Side-chain substitutions in a nanobody against a CDGSH iron-sulfur domain-containing protein

The target, a CDGSH iron-sulfur domain-containing protein from Actinomycetes, has the sequence: MTSTITRFEPTLAPCGQLKSGERSVSEDEQGLFAEEVTYACGCRSSKEEFHDGSVHRLVVNHRGKVLVDEELRGE

The binder, a nanobody (VHH), starts as: QVQLVESGGGLVQAGGSLRLSCAASGSTSNIVMTGWYRQAPGKQRELVAAIFSDGDTYYADSVKGRFTISRGNAKNTVYLQMNSLSVEDTAVYYCAALKVEYDSSGRSFVFEDYWGQGTQVTVSS

Predicted complex (target, then binder):
Amino acid sequence: MTSTITRFEPTLAPCGQLKSGERSVSEDEQGLFAEEVTYACGCRSSKEEFHDGSVHRLVVNHRGKVLVDEELRGE
Amino acid sequence: QVQLVESGGGLVQAGGSLRLSCAASGSTSNIVMTGWYRQAPGKQRELVAAIFSDGDTYYADSVKGRFTISRGNAKNTVYLQMNSLSVEDTAVYYCAALKVEYDSSGRSFVFEDYWGQGTQVTVSS
């Protein structure tokens, strides 16, 4: 498993606040990528690729409100 | 692409009111949050109010009870009604929107933030 972490300067977070954060991209042994962004306020977004070709996206604000919860089936 | 244009700023006496407008054009579907921000000289830009796609709102403590964010009938315009203004409200006010966009393949969603040019609000004592 390989992981790369990048910090970023304040930008628009899902809660509306301007926050810095970290972007993490990891790759498993099968070459499937997962991306997670964590903002200083606690908001997060993620994108995860699955073996069947589908992709899941999640965006949650720091109070637990789900703003995006989408699964895209591979075609 | 989304374009945001603010209007309604100006000079107002303390205790007065202004209504800011943020008109969105272009591909405005899937905007999940629109917010008003302000930046006074020498200070960092701060969130003033936000309206979310489900209709929930957020207000900074400094403006609660005085400011109201709302969405217009056409739904491409977001307003900020500012009442009981004081000199501490003097700033450039910016509109911003967070949108879900497609990547170039059309198969993934990414978040994009869009900002307006800003409109000056000046409150005289």
């Amino acid at each position: 498993m390989t992981s790369t972490i990048t910090r970023f300067e304040p930008t628009l977070a899902p809660c509306g606040q301007l926050k810095s954060g970290e972007r993490s991209v990891s790759e498993d042994e099968q070459g499937l990528f997962a991306e997670e962004v964590t903002y200083a306020c606690g908001c997060r977004s993620s994108k995860e690729e699955f073996h069947d070709g589908s992709v899941h996206r999640l965006v949650v604000n720091h109070r637990g409100k789900v703003l995006v919860d989408e699964e895209l089936r591979g075609e | 692409q989304v374009q945001l244009v603010e209007s309604g700023g100006g000079l107002v006496q303390a205790g007065g009111s202004l209504r800011l407008s943020c008109a969105a054009s272009g591909s405005t579907s899937n905007i999940v949050m629109t917010g008003w921000y302000r930046q006074a000289p020498g200070k960092q830009r701060e969130l003033v109010a936000a309206i979310f796609s489900d209709g929930d709102t957020y207000y900074a403590d400094s403006v609660k009870g005085r400011f109201t964010i709302s969405r217009g009938n056409a739904k491409n315009t977001v307003y900020l009604q500012m009442n009981s203004l004081s000199v501490e409200d003097t700033a450039v006010y910016y509109c911003a929107a967070l949108k879900v966009e497609y990547d170039s393949s059309g198969r993934s969603f990414v978040f994009e933030d869009y900002w307006g040019q800003g409109t000056q609000v000046t409150v005289s004592s």

The site lies mostly on the target's strands. It offers nonpolar residues such as Leu12, Pro14, Leu18, Val59, Leu67 and Val68, along with charged ones such as Lys47, Arg57, Lys65 and Glu70. Numbering runs sequentially along each chain and follows no antibody scheme. All structures here are models, so every effect on binding is a prediction, not a measurement.

Design 1 makes the substitution Phe109→Asp in the binder's CDR3 loop. The starting nanobody cannot be placed reliably on the target, so the phenylalanine has no assignable partners. Computed binding goes up, and this becomes the running best. Asp109 lies against target Lys47, forms a salt bridge with target Arg57 and makes a backbone hydrogen bond with target Glu35. The basic neighbors probably outweigh the nearby like charge of that glutamate.

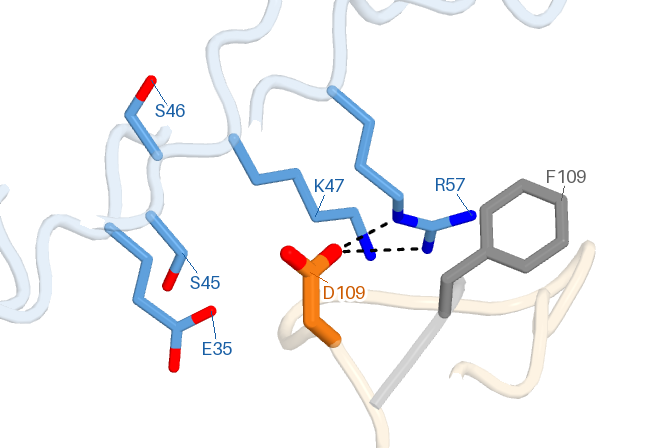
Phe109→Asp near target Glu35, Lys47 and Arg57, with the old binder laid onto the new pose, the old side chain gray, the new one orange and target residues blue. Throughout, dashed lines are the polar contacts of just the one model drawn; a bond that most other predictions lack is treated as absent in the text.

Design 2 introduces Val100→Leu in CDR3, where valine only grazes target Arg57. Computed binding rises sharply, and the leucine is kept. It lightly touches target Val59 and Val68, while binder Arg107 gains a salt bridge to target Glu49 and a backbone hydrogen bond to target Lys47. The longer side chain may seat the loop better, although its own slight contacts hardly explain so large a gain.

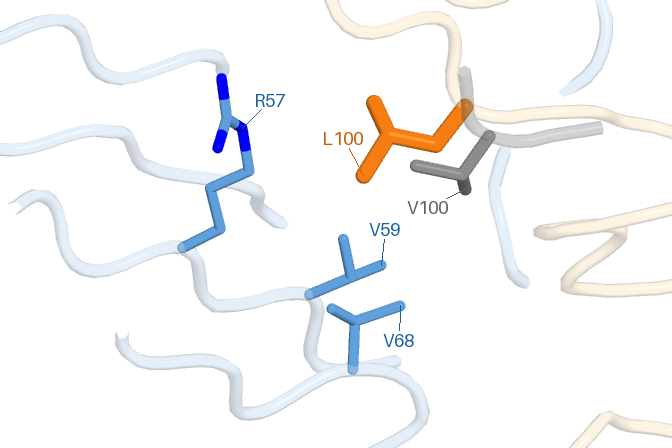
Val100→Leu beside target Arg57, Val59 and Val68.

Design 3 pairs Leu98→Val with Arg107→Tyr in CDR3. The leucine rests on target Leu12, Ala13 and Pro14. The arginine forms salt bridges with target Glu27 and Glu49 and also engages target Gly31, Phe33 and Lys47. Computed binding falls steeply, and neither is kept. Val98 reaches only target Leu12, and Tyr107 only target Phe33. Reduced packing, lost charge pairing or both could be responsible.

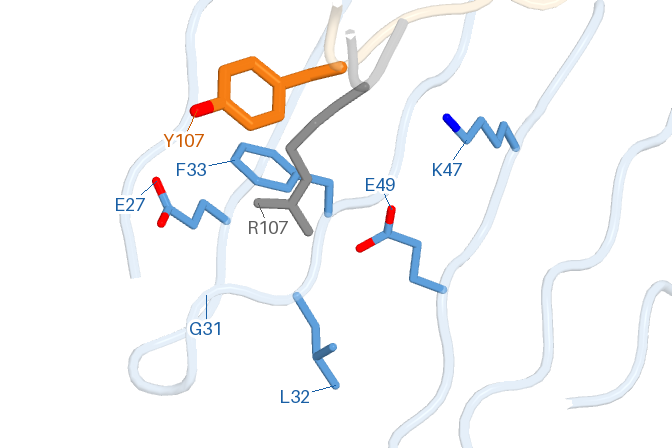
Arg107→Tyr among target Glu27, Gly31, Phe33, Lys47 and Glu49.

Design 4 applies Asp109→Phe, replacing the residue that pairs with target Arg57 and contacts target Glu35 and Lys47. The result is a large drop in computed binding, so aspartate stays. The ring lies against target Ser46, Lys47 and Arg57 but cannot form a salt bridge, suggesting that this basic patch needs an opposite charge more than bulk.

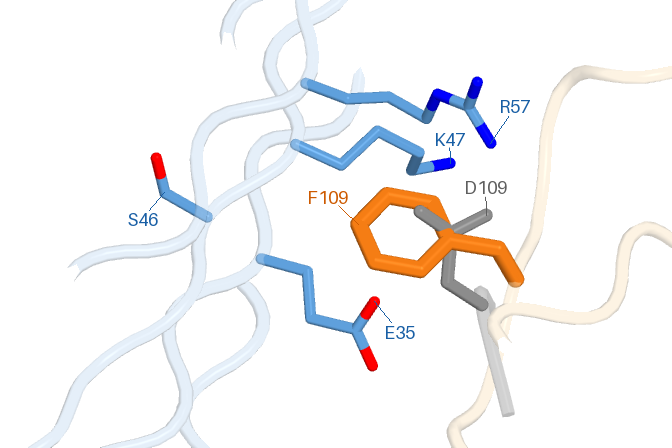
Asp109→Phe with target Glu35, Ser46, Lys47 and Arg57.

Design 5 turns to CDR2 with Asp56→Trp, where the aspartate forms a salt bridge with target Arg63. Computed binding goes far down, and the running best stands. The complex can no longer be modeled reliably, so there are no new contacts to inspect. Trading a charge pair for a bulky ring is a plausible cause.

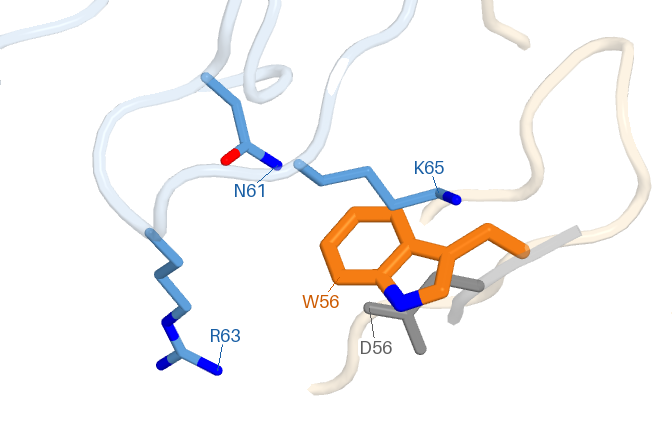
Asp56→Trp with target Asn61, Arg63 and Lys65.

Design 6 carries Val32→Leu in CDR1, where valine touches target Leu67. Computed binding is about the same, and valine is retained. The leucine meets target Val59 and Val68 instead. Binder Asp113 gains hydrogen bonds to target Thr11 and the Leu12 backbone, while binder Ser53 loses its bond to the backbone of target Leu67. The gains and losses may roughly cancel.

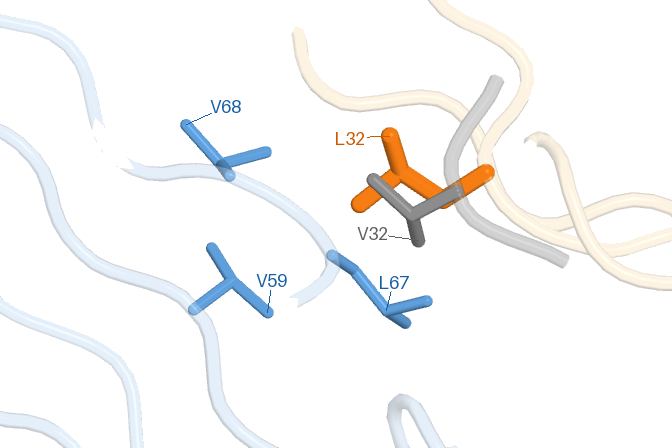
Val32→Leu beside target Val59, Leu67 and Val68.

Design 7 combines Tyr102→Phe and Arg107→Tyr in CDR3. Tyr102 lies against target Arg57 and hydrogen-bonds to target Glu70, while Arg107 pairs with target Glu27 and Glu49. Computed binding drops sharply, and both are set aside. Phe102 touches target Arg57 and Leu72, and Tyr107 again meets only target Phe33. Both positions lose polar contacts. Arg107→Tyr is suspect because it also appears in design 3, but neither design isolates it.

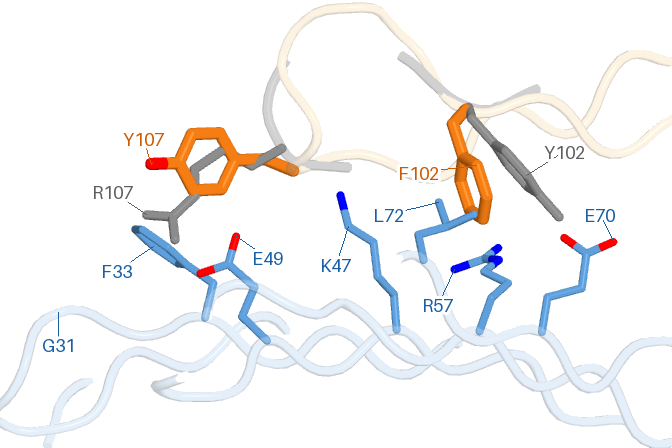
Arg107→Tyr and Tyr102→Phe with target Phe33, Glu49, Arg57, Glu70 and Leu72.

Design 8 brings Gly106→Asn and Phe111→Leu into CDR3. The glycine has no consistent partner, and the phenylalanine sits on target Ser45 and Val59. Computed binding goes up, and both enter the running best. Asn106 also lacks a lasting contact, whereas Leu111 settles against target Pro14 and Tyr39. A better nonpolar fit is a reasonable inference, but an effect of the asparagine on loop shape cannot be excluded.

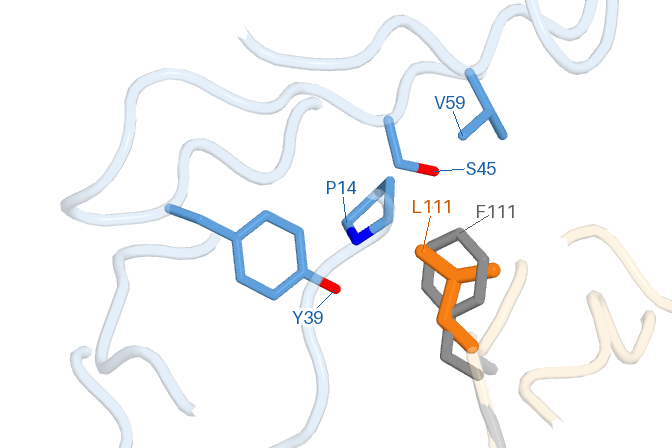
Phe111→Leu among target Pro14, Tyr39, Ser45 and Val59.

Design 9 makes Asp56→Trp in this new background, where the aspartate only brushes target Lys65. Computed binding goes down, and aspartate remains. Tryptophan lies along target Arg63 and Lys65, and binder Asp54 loses contact with target Leu67. As in design 5, this basic region seems to prefer a small acid to a large neutral ring.

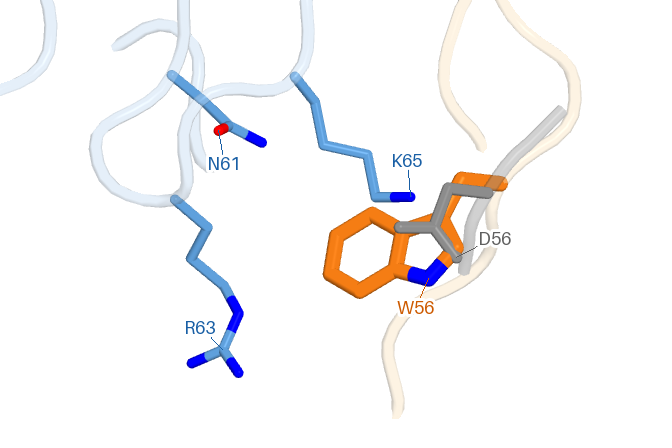
Asp56→Trp near target Asn61, Arg63 and Lys65.

Design 10 takes Tyr102→Phe alone, at a residue that touches target Arg57 and hydrogen-bonds to target Glu70. Computed binding holds steady, and the running best keeps tyrosine. Phenylalanine preserves the packing without the hydrogen bond, so the hydroxyl appears to add little. This points toward Arg107→Tyr as the cost in design 7, although the backgrounds differ.

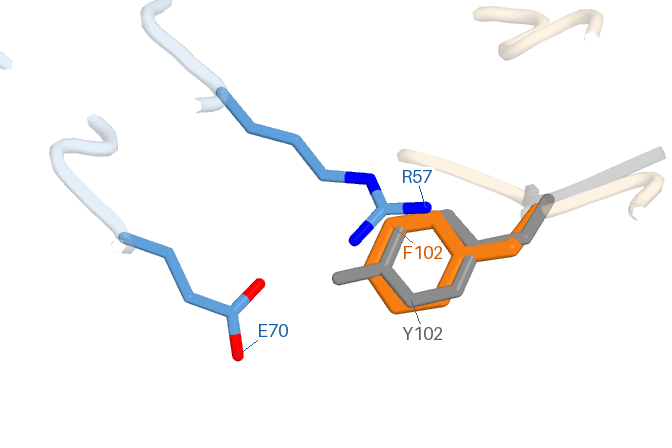
Tyr102→Phe with target Arg57 and Glu70.

Design 11 introduces Leu100→Val, shortening a side chain that now rests on target Val68. A steep fall in computed binding follows, and leucine stays. Valine contacts target Arg57 instead, and binder Tyr102 loses its hold on target Arg57 and Glu70. Together with design 2, this suggests that leucine's reach helps position the surrounding loop.

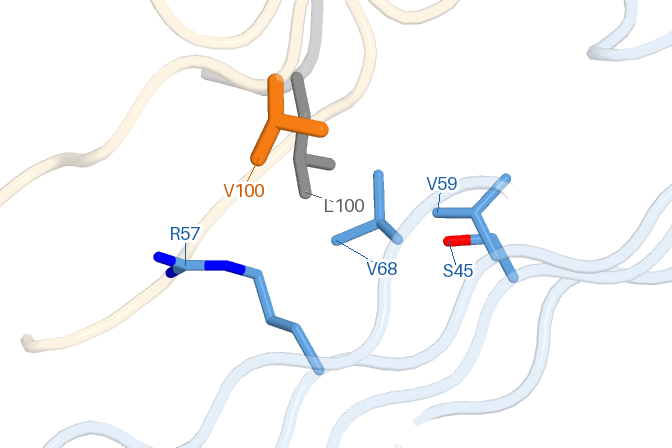
Leu100→Val among target Ser45, Arg57, Val59 and Val68.

Design 12 makes Phe52→Tyr in CDR2, where the ring lies against target Cys15 and Leu67. Computed binding hardly moves, and the substitution is not kept. Tyrosine preserves that packing and adds a hydrogen bond to the backbone of target Cys15. The bond may only repay the cost of taking the hydroxyl out of water, or be offset by losses elsewhere, such as binder Leu111 leaving target Tyr39.

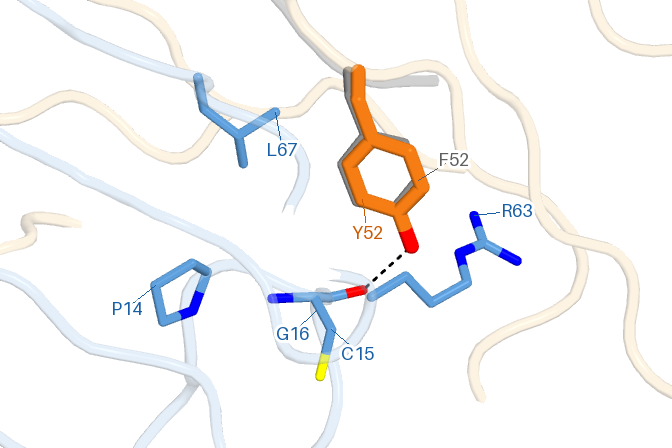
Phe52→Tyr beside target Pro14, Cys15, Gly16 and Leu67.

Design 13 carries Leu100→Met, again replacing the residue against target Val68. Computed binding declines, leaving the running best as it is. Methionine only skims target Val59, and binder Leu111 parts from target Pro14 and Tyr39. Length alone seems insufficient: leucine may suit this spot because it is both longer than valine and, unlike methionine, branched.

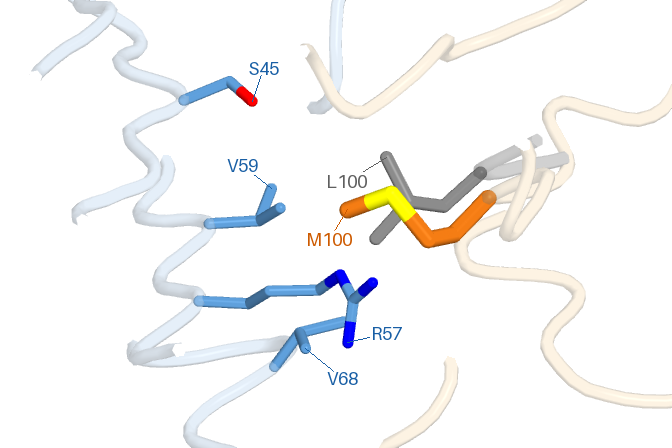
Leu100→Met with target Ser45, Arg57, Val59 and Val68.

Design 14 applies Tyr102→Lys at the contact with target Arg57 and Glu70. There is little change in computed binding, and tyrosine is retained. Lysine forms a salt bridge with the glutamate but also puts its positive charge next to the arginine, so attraction and repulsion may balance.

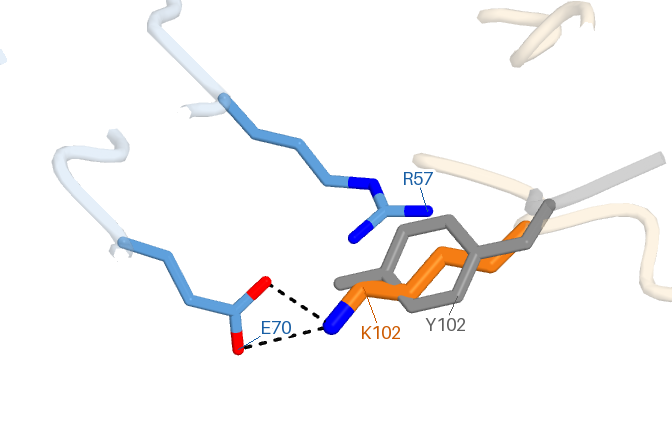
Tyr102→Lys with target Arg57 and Glu70.

Design 15 introduces Leu111→Arg, where leucine sits against target Pro14 and Tyr39. Computed binding goes down by a wide margin, and leucine remains. Arginine leaves those partners for a salt bridge with target Glu35, close to the like charge of target Arg23. Binder Leu100 also shifts off target Val68. The new charge pair apparently cannot make up for the repulsion and the lost nonpolar packing.

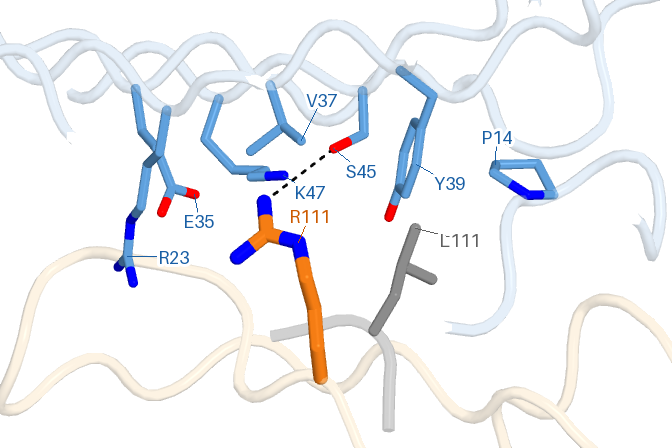
Leu111→Arg among target Pro14, Arg23, Glu35 and Tyr39.

Design 16 joins Met33→Phe in CDR1 with Asn106→Gly in CDR3. The methionine touches target Gly16, and the asparagine has no stable partner. Computed binding rises, and both are carried forward. Binder Phe33 spans target Leu12, Pro14 and Gly16, while Gly106 only grazes target Leu72. Binder framework residues Tyr37 and Arg45 gain contact with target Leu18. The ring's broader coverage is a likely contributor, though neither substitution is tested alone.

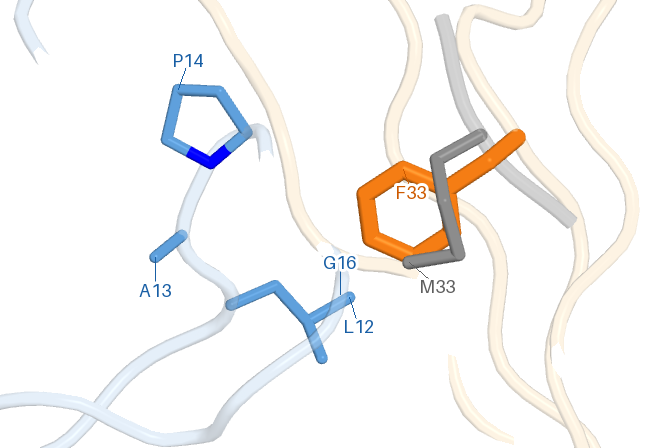
Met33→Phe beside target Leu12, Ala13, Pro14 and Gly16.

Design 17 makes Asp113→Glu in CDR3. The aspartate lies against target Leu12 and hydrogen-bonds to its backbone and to target Thr11. Computed binding stays level, and aspartate is kept. Glutamate makes the same contacts, suggesting room for a longer side chain but no reward for it.

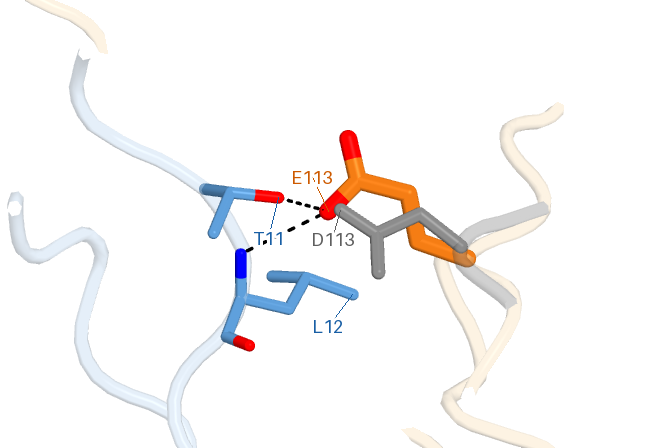
Asp113→Glu with target Thr11 and Leu12.

Design 18 combines Arg107→Trp and Asp113→Asn. In this background the arginine only brushes target Val55, Leu72, Gly74 and Glu75, while the aspartate bonds to target Thr11 and Leu12. Computed binding is essentially unchanged, and neither is adopted. Trp107 rests on target Arg73 and Gly74, and Asn113 preserves the hydrogen bonds without a charge. The arginine may be replaceable here because it has already left its earlier salt bridges, although opposing effects of the two substitutions remain possible.

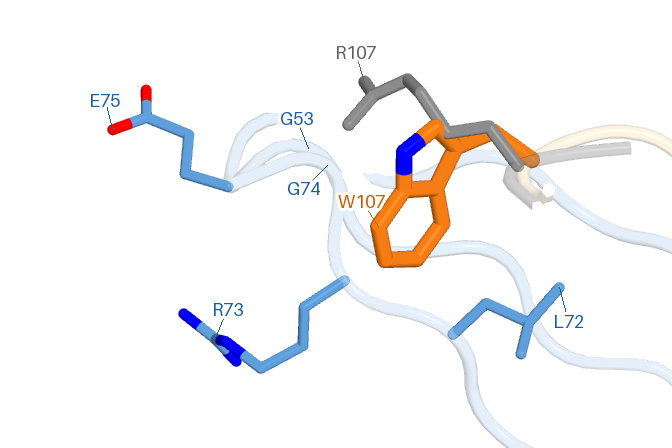
Arg107→Trp near target Leu72, Arg73, Gly74 and Glu75.

The best overall is design 16, with a confidently modeled interface and computed binding far above that of the start. It carries Met33→Phe, Val100→Leu, Phe109→Asp and Phe111→Leu, with position 106 back at glycine.

Its sequence is: QVQLVESGGGLVQAGGSLRLSCAASGSTSNIVFTGWYRQAPGKQRELVAAIFSDGDTYYADSVKGRFTISRGNAKNTVYLQMNSLSVEDTAVYYCAALKLEYDSSGRSDVLEDYWGQGTQVTVSS

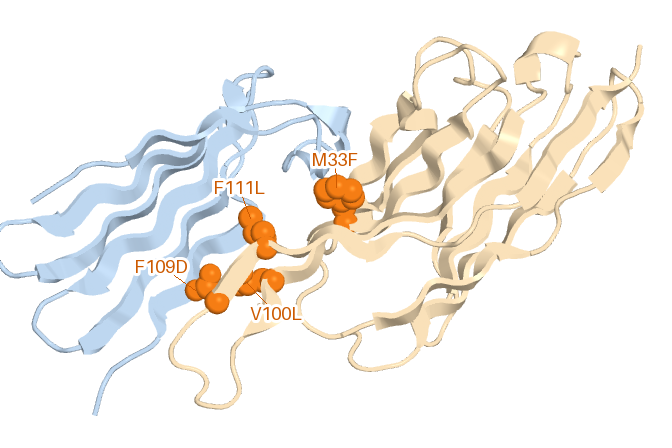
The whole final complex, with the target pale blue, the binder pale orange and side chains that differ from the start as orange spheres.

Against this target, the predictions most clearly favor aspartate at binder position 109, paired with target Arg57, and leucine at 100, near target Arg57 and Val68. They also favor aspartate at 56, facing target Arg63 and Lys65. Phenylalanine at 33 and leucine at 111 belong to the preferred combination, though each arrives alongside another substitution. Binder Phe33, Tyr37, Leu98 and Trp115 together cover the nonpolar surface around target Leu12 and Leu18.

Binder positions 32, 52, 102 and 113 tolerate the single substitutions tried, and new polar contacts at 52 and 102 bring no predicted gain. The models disfavor large neutral rings at 56 and 109, valine or methionine at 100, and arginine at 111. On weaker evidence, they also argue against shortening binder Leu98, or replacing binder Arg107 while it pairs with the target's glutamates.